# Shaping a nanobody against a BFD-like [2Fe-2S]-binding protein

Our target is a BFD-like [2Fe-2S]-binding domain-containing protein from a Candidatus Rokubacteria bacterium, possibly just one domain of it.

Target sequence: MSRTIDAEARRIPLVRIPGGPMPSRDAALIEDLLEGAPLCANCIVRGTGMQQRRLNEALPDLIGALRIASELGACGACLKQTVVHRLAPAA

The site spans a helical surface, from Ala41 to Ile63, and neighbouring strands bearing Leu72, Lys80 and Val83. Our binder is a 121-residue nanobody, numbered sequentially along its chain.

Starting sequence: QVQLQESGGGLVQPGGSLRLSCAASGRTSGIYSWSWFRQAPGKEREFVAVAVFVLGMKFYADSVQGRFTVSRDDAKNTVYLQMNSLKPEDTAVYYCAIEREDEDGPFYDYWGQGTQVTVSA

Predicted complex (target, then binder):
Amino acid sequence: MSRTIDAEARRIPLVRIPGGPMPSRDAALIEDLLEGAPLCANCIVRGTGMQQRRLNEALPDLIGALRIASELGACGACLKQTVVHRLAPAA
Amino acid sequence: QVQLQESGGGLVQPGGSLRLSCAASGRTSGIYSWSWFRQAPGKEREFVAVAVFVLGMKFYADSVQGRFTVSRDDAKNTVYLQMNSLKPEDTAVYYCAIEREDEDGPFYDYWGQGTQVTVSA
């Protein structure tokens, strides 16, 4: 299915938006993972290895910055029908 | 261990309302999402609603959209399902479920025992 939960497939953008704040390390890891498919929060945790505290900080920031969107759908890794997160269209 | 207890089910006439509660006890830290499912006799369990309060997000099945609302009290250990404009088709056992992070890992699903809702004239 998706290679986005594979540590070897991770890509961490260092600079994404000129003039804005740099994405956090956690946000960059999440965005890299989501390049492969929409994922539920559980599969984001599994793919990044981060604790929920870090997820709970990074996801609201990514949503508020319009870098990801959330919807009800099938997770691209575990196939569970639940809340999934996906990269927002590029600006 | 986390335990979930649903309550508030009962018999109600079509058009009526009920408010279900789901109280979490025990190890309640690390709850990420709260969900409601229901199962009518002879049918598969179906999704009703999910809330992820840290993200401010709630989603509902099409069949209940506009009639059911998920909410939480300030203590964060109890969520509610307000069920308005009930129909006979809403008759089912309603289950609360959570996704919860243990110490170091992915989320696990935990389920309550269910509460019966019966909508009949």

Every structure and binding effect we discuss comes from prediction, with no laboratory measurement behind it. We compare each design with the current lead, beginning with this starting sequence.

## 1. Ile31 to Leu and Asp109 to Glu

With Ile31 to Leu in CDR1 and Asp109 to Glu in CDR3, the nanobody's affinity probably sinks far below the current lead's. Ile31 only grazes target Gln52, while Asp109 forms a salt bridge with target Lys80. Both mutations look conservative, yet the pair yields no reliable pose, and we cannot say which is responsible.

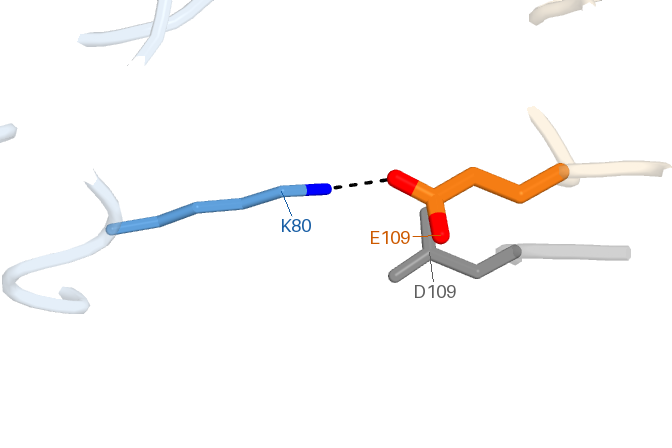
Asp109 to Glu near target Lys80, with the old side chain gray, the new one orange and target residues blue. Dashes in these pictures mark polar contacts in a single prediction; the description keeps to bonds found in a majority of the models.

## 2. Glu101 to Ser and Asp104 to Tyr

For Glu101 to Ser with Asp104 to Tyr, both in CDR3, we'd expect stronger binding than the current lead's. Serine keeps the hydrogen bond to target Gln52, though it gives up glutamate's packing there. Tyrosine rests against target Gln51, which aspartate hardly reached. Either change could help, and we carry both forward.

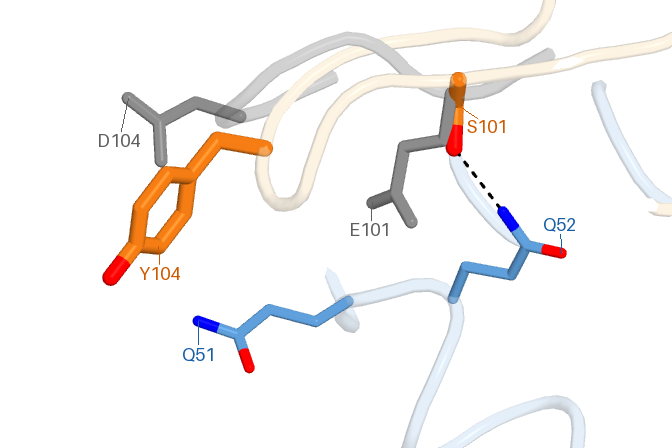
Glu101 to Ser and Asp104 to Tyr, with target Gln51 and Gln52.

## 3. Gly105 to Arg and Asp109 to Gln

One would expect Gly105 to Arg with Asp109 to Gln to make binding far weaker. The CDR3 glycine just brushes target Val45, and arginine finds no lasting partner. Neutral glutamine cannot maintain the salt bridge to target Lys80, and the pose shifts. Lost charge pairing is a plausible cause, although replacing a flexible glycine may also strain the loop.

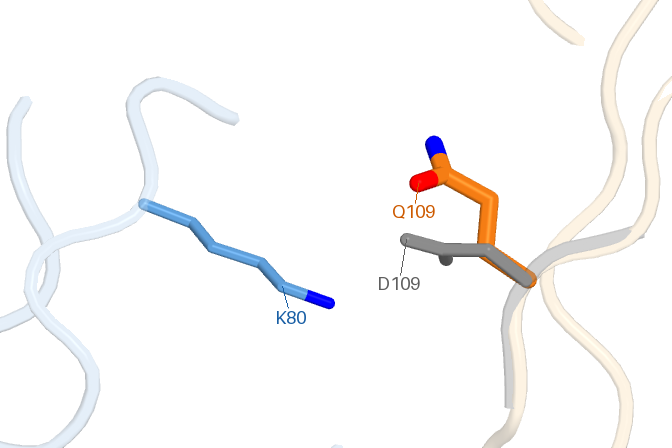
Asp109 to Gln near target Lys80, with the old binder laid onto the new pose.

## 4. Phe107 to Leu

The Phe107 to Leu design is predicted to engage the target less strongly than the current lead. This CDR3 ring lies against target Ala41, Asn42, Val45 and Gln52. Leucine retains the backbone hydrogen bond to Asn42 but loses Ala41 and Val45, and contacts from the binder's Gly30 and Tyr32 fall away too. The smaller side chain seems to underfill this patch.

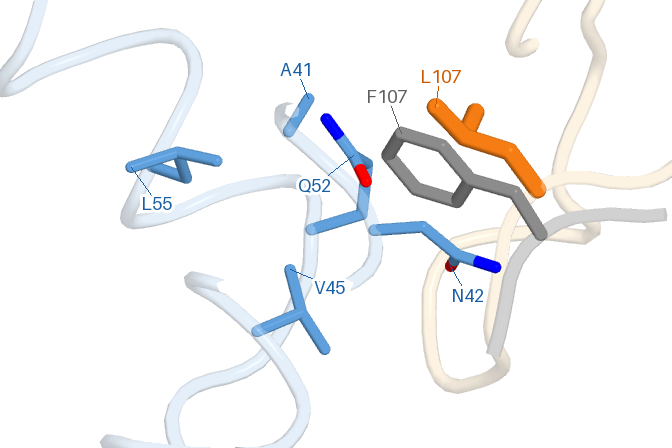
Phe107 to Leu, with target Ala41, Asn42, Val45, Gln52 and Leu55.

## 5. Leu55 to Asp and Phe59 to Leu

With the binder's Leu55 to Asp and Phe59 to Leu, affinity probably drops far below the current lead's. In CDR2, Leu55 covers target Leu59, Pro60 and Ile63, while Phe59 covers target Ser70, Glu71, Leu72 and Val83. The new design has no dependable pose. Placing a charge against a greasy surface is likely costly, but shrinking the ring could contribute too.

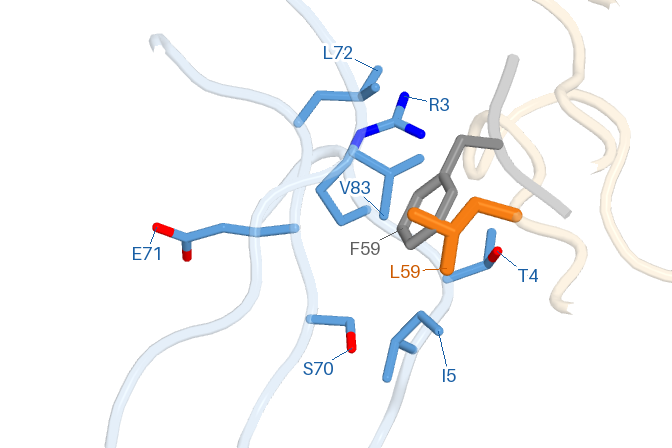
Phe59 to Leu, with target Arg3, Thr4, Ile5, Ser70, Glu71, Leu72 and Val83.

## 6. Leu55 to Trp

For the binder's Leu55 to Trp, we'd expect much weaker binding. Tryptophan still meets target Leu59 and Pro60, but trades Ile63 for Asn56. The pose moves, and the binder's Tyr32 loses target Gln52 and Leu55. Being hydrophobic is apparently not enough here; size and shape seem to matter too.

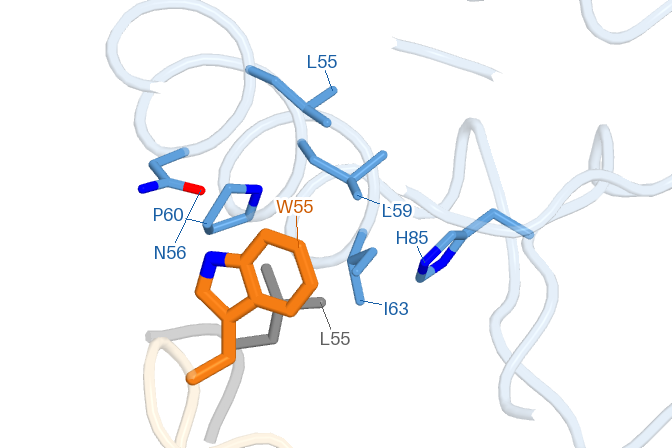
Leu55 to Trp, with target Leu55, Asn56, Leu59, Pro60, Ile63 and His85.

## 7. Tyr32 to Lys

One would expect the Tyr32 to Lys design to bind far more weakly than the current lead. The CDR1 tyrosine sits against target Ala41, Gln52 and Leu55. Lysine leaves that patch to hydrogen-bond with target Asn42, and the binder settles differently, losing Gly30's backbone bond to target Gln52. New contacts elsewhere seem a poor substitute for a broad ring.

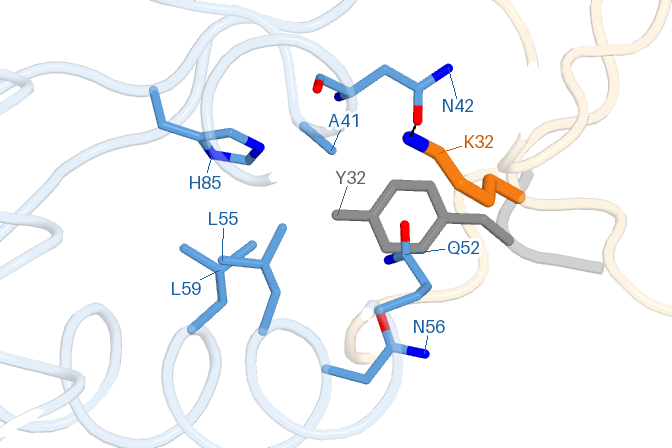
Tyr32 to Lys, with target Ala41, Asn42, Gln52, Leu55, Asn56, Leu59 and His85.

## 8. Ile31 to Asn

In the model, the Ile31 to Asn design engages the target far less strongly. Both side chains merely skim target Gln52, so direct contacts explain little. Next door, however, the binder's Tyr32 loses target Gln52 and Leu55 and hydrogen-bonds to target His85. Ile31 may help hold that ring in place.

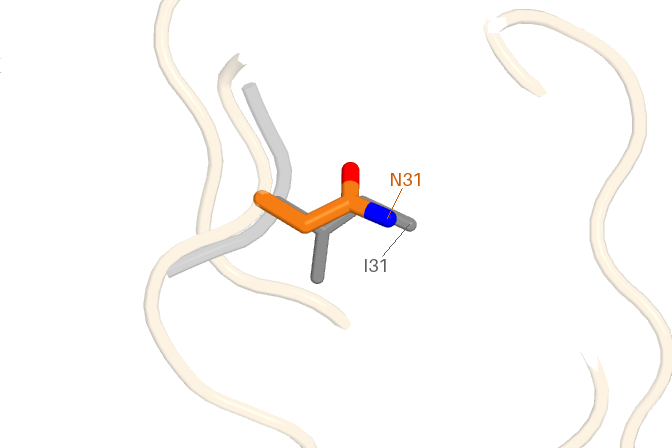
Ile31 to Asn, with no target residue close enough to be drawn.

## 9. Pro106 to Asn

With Pro106 to Asn, affinity probably falls below the current lead's. Either residue makes only glancing contact with target Asn42 and Arg46. The losses come elsewhere: the binder's Tyr32 leaves target Gln52 and Leu55, and its Tyr104 leaves target Gln51. Proline's rigidity may keep CDR3 in a useful shape.

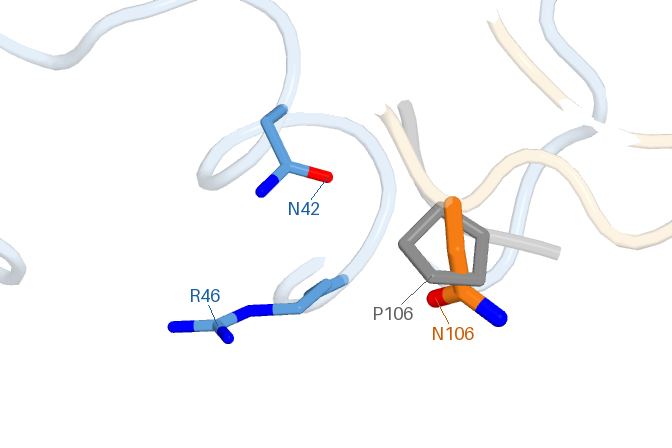
Pro106 to Asn, with target Asn42 and Arg46.

## 10. Asp109 to Ile

For Asp109 to Ile, we'd expect binding far weaker than the current lead's. Isoleucine offers no charge to pair with target Lys80, and no credible pose emerges. This time the mutation stands alone, so we can infer that the aspartate matters, probably through its salt bridge.

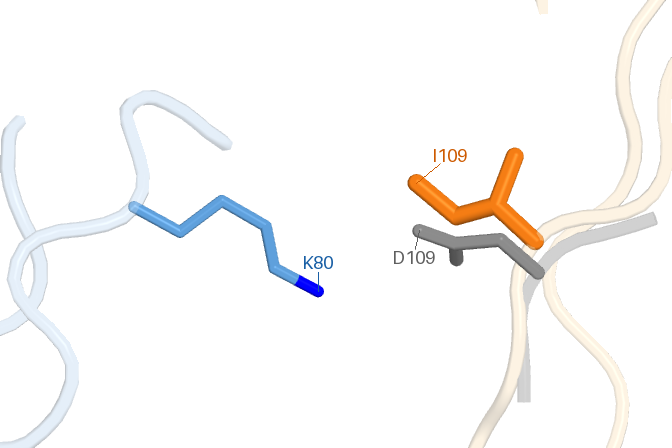
Asp109 to Ile, with target Lys80.

## 11. Phe59 to Leu and Glu99 to Met

One would expect Phe59 to Leu with Glu99 to Met to loosen binding greatly. Leucine keeps target Glu71, Leu72 and Val83 but loses Ser70. In CDR3, methionine lies against target Lys80 where glutamate formed a salt bridge. The pose shifts, and the binder's Leu55 and Met57 both lose target Ile63. We cannot separate the cost of the ring from that of the charge.

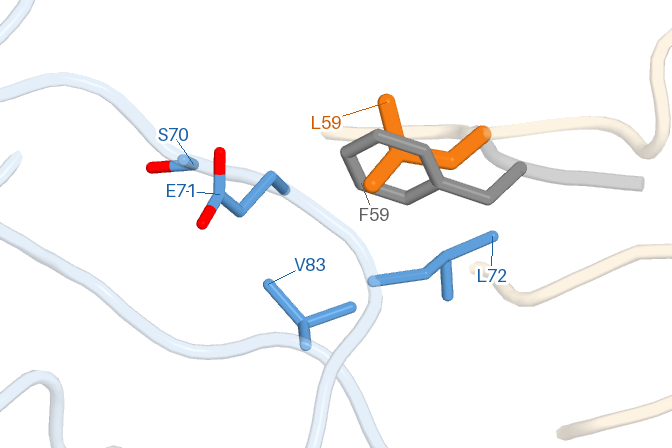
Phe59 to Leu, with target Ser70, Glu71, Leu72 and Val83.

## 12. Tyr32 to Trp

The Tyr32 to Trp design is predicted to engage the target more strongly than the current lead. Tryptophan keeps target Ala41 and Leu55, and exchanges Gln52 for Leu59. Its larger ring appears to span more of the hydrophobic surface between the helices. This design becomes the current lead.

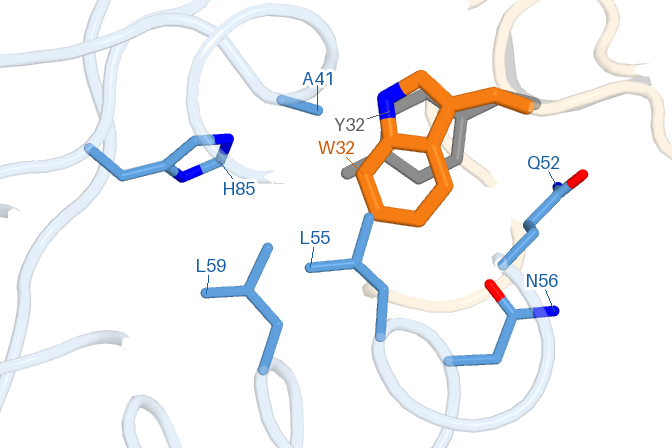
Tyr32 to Trp, with target Ala41, Gln52, Leu55, Asn56, Leu59 and His85.

## 13. Phe59 to Val

With Phe59 to Val, affinity probably sinks far below the current lead's. Of the strand surface that phenylalanine covers, valine holds only target Leu72. The binder repositions, losing Met57's contact with target Ile63 and Gly30's bond to target Gln52. Valine looks too short for the job.

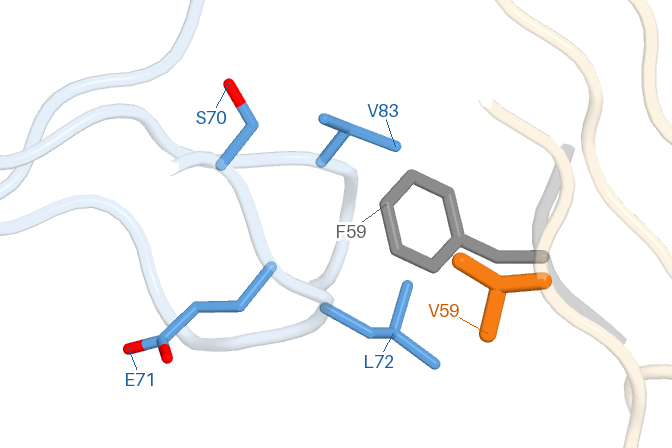
Phe59 to Val, with target Ser70, Glu71, Leu72 and Val83.

## 14. Phe59 to Ile

For Phe59 to Ile, we'd expect much weaker binding than the current lead's. Isoleucine likewise reaches only target Leu72, and the binder's Met57 again loses target Ile63. An extra carbon over valine does not restore the coverage, which suggests that these strands favor a broad, flat ring.

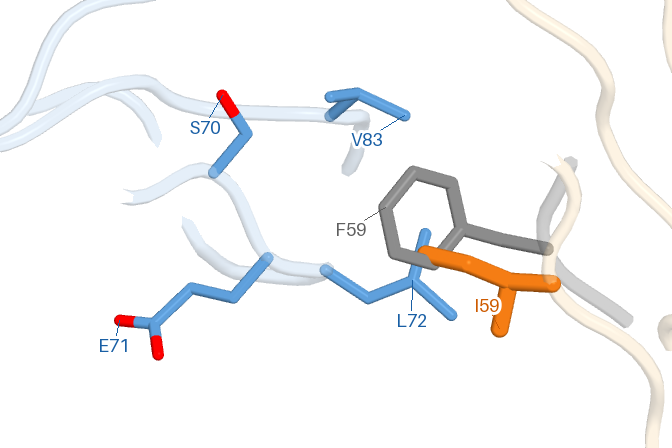
Phe59 to Ile, with target Ser70, Glu71, Leu72 and Val83.

## 15. Trp32 to Phe

One would expect the Trp32 to Phe design to bind far less tightly. Phenylalanine touches target Ala41 and Gln52 but misses target Leu55 and Leu59. The pose changes, and contacts with target Ile63 and Gln51 suffer too. Aromatic character alone seems insufficient, and tryptophan's reach is the likely advantage.

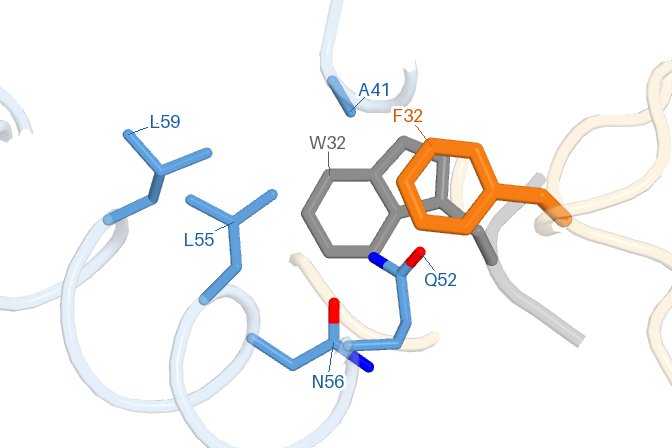
Trp32 to Phe, with target Ala41, Gln52, Leu55, Asn56 and Leu59.

## 16. Tyr104 to Asp

In the model, the Tyr104 to Asp design engages the target more strongly than the current lead. Tyrosine rests only on target Gln51. Aspartate nestles against target Gln51, Gln52 and Arg53, hydrogen-bonds to the backbone of the latter two, and forms a salt bridge with Arg53. Its own backbone also bonds to that of Gln52.

Notice that this is the starting residue, which originally made almost no contact. With Ser101 and Trp32 now in the binder, the loop may present it differently. We carry Asp104 forward.

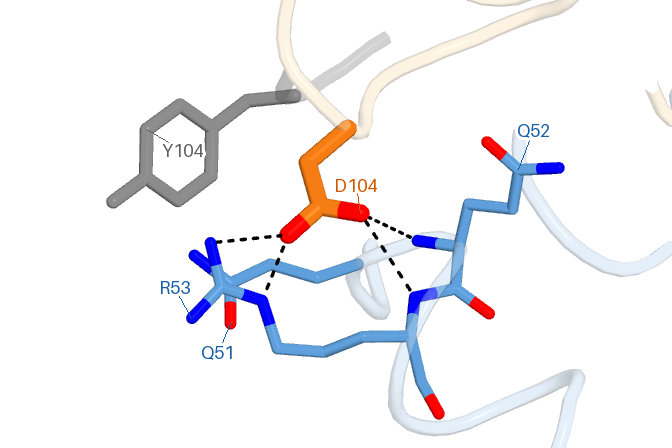
Tyr104 to Asp, with target Gln51, Gln52 and Arg53.

## 17. Tyr108 to Ala

With Tyr108 to Ala, affinity probably stays about level with the current lead's. This CDR3 tyrosine only brushes target Arg46, and alanine makes no persistent contact, while the binder's Pro106 picks up target Val45. The ring seems dispensable, but with no clear gain we keep the current lead.

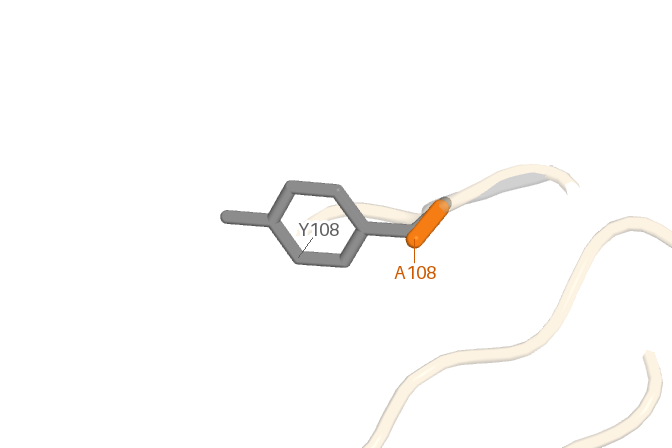
Tyr108 to Ala, with the old binder laid onto the new pose and no target residue close enough to be drawn.

## 18. Met57 to Lys and Phe107 to Gly

For Met57 to Lys with Phe107 to Gly, we'd expect far weaker binding. The CDR2 methionine lies against target Ile63 and Ser70, whereas lysine scarcely reaches Ile63. Glycine vacates the ring's patch, leaving only a faint touch on target Asn42. The pose shifts, and the binder's Asp104 loses its backbone pairing with target Gln52. Both mutations remove hydrophobic packing, so either could be responsible.

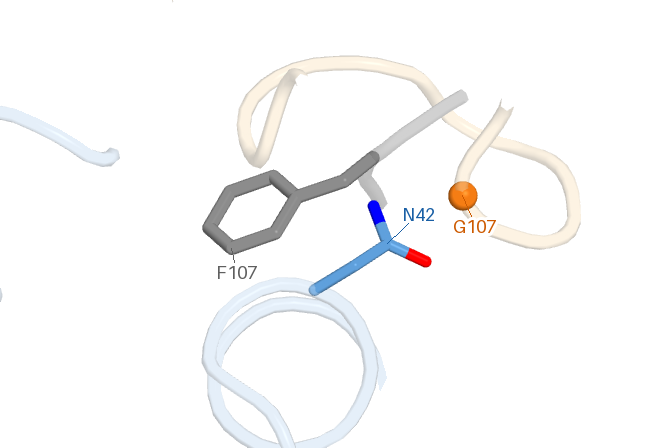
Phe107 to Gly near target Asn42, with the old binder laid onto the new pose.

## 19. Val52 to Tyr

One would expect the Val52 to Tyr design to bind far more weakly than the current lead. The CDR2 valine hardly meets target Val83, while tyrosine packs against target Val83 and His85 and hydrogen-bonds to the histidine. Despite those and other gains, the binder's Trp32 loses target Leu59, Val50 loses target Val83, and Gly30 loses its bond to target Gln52. The added bulk may displace better contacts than it creates.

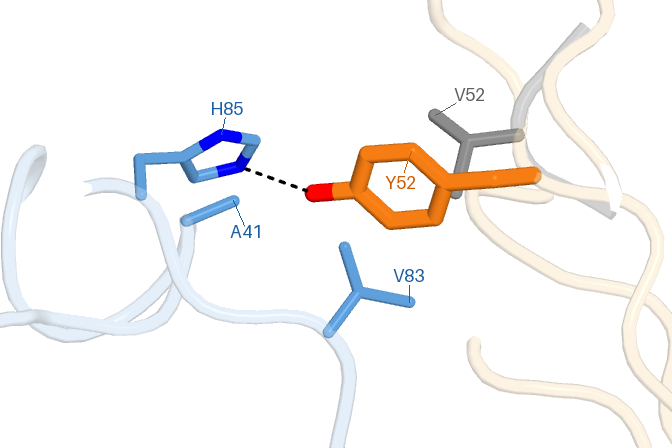
Val52 to Tyr, with target Ala41, Val83 and His85.

## What this target wants

The best design overall is design 16, which differs from the start only by Tyr32 to Trp and Glu101 to Ser. It has a confidently modelled interface and is predicted to bind far better than the starting nanobody.

Final sequence: QVQLQESGGGLVQPGGSLRLSCAASGRTSGIWSWSWFRQAPGKEREFVAVAVFVLGMKFYADSVQGRFTVSRDDAKNTVYLQMNSLKPEDTAVYYCAIERSDEDGPFYDYWGQGTQVTVSA

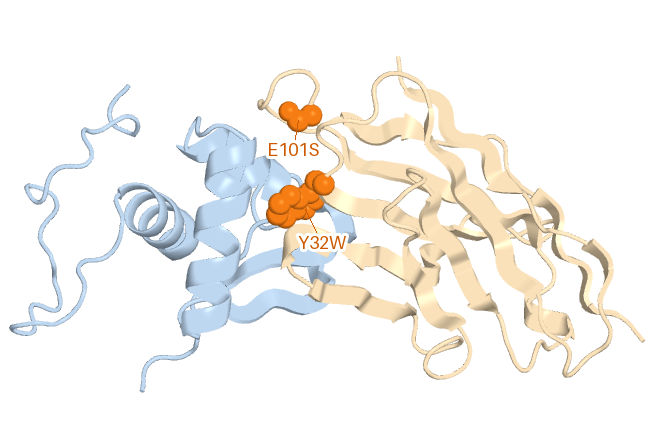
The whole final complex, with the target pale blue, the binder pale orange and side chains that differ from the start as orange spheres.

The predictions favor well-fitted hydrophobic side chains across this site. On the binder, that means tryptophan at 32 to span target Ala41, Leu55 and Leu59, phenylalanine at 59 over the strands, and phenylalanine at 107 beside target Asn42 and Val45. The binder's Leu55 and Met57 cover the helical patch around target Ile63, although Met57 is never changed alone.

They also favor acidic residues facing the target's positive charges: Asp104 at target Arg53, in a loop carrying Ser101, and Asp109 at target Lys80. The binder's Glu99 pairs with that lysine too, though its contribution is not isolated.

Finally, the predictions argue against shrinking the central rings, putting charges on hydrophobic patches, or adding bulk at binder positions 52 and 55. They favor keeping the binder's Ile31 and Pro106, which touch the target lightly but seem to position the residues that carry the interface.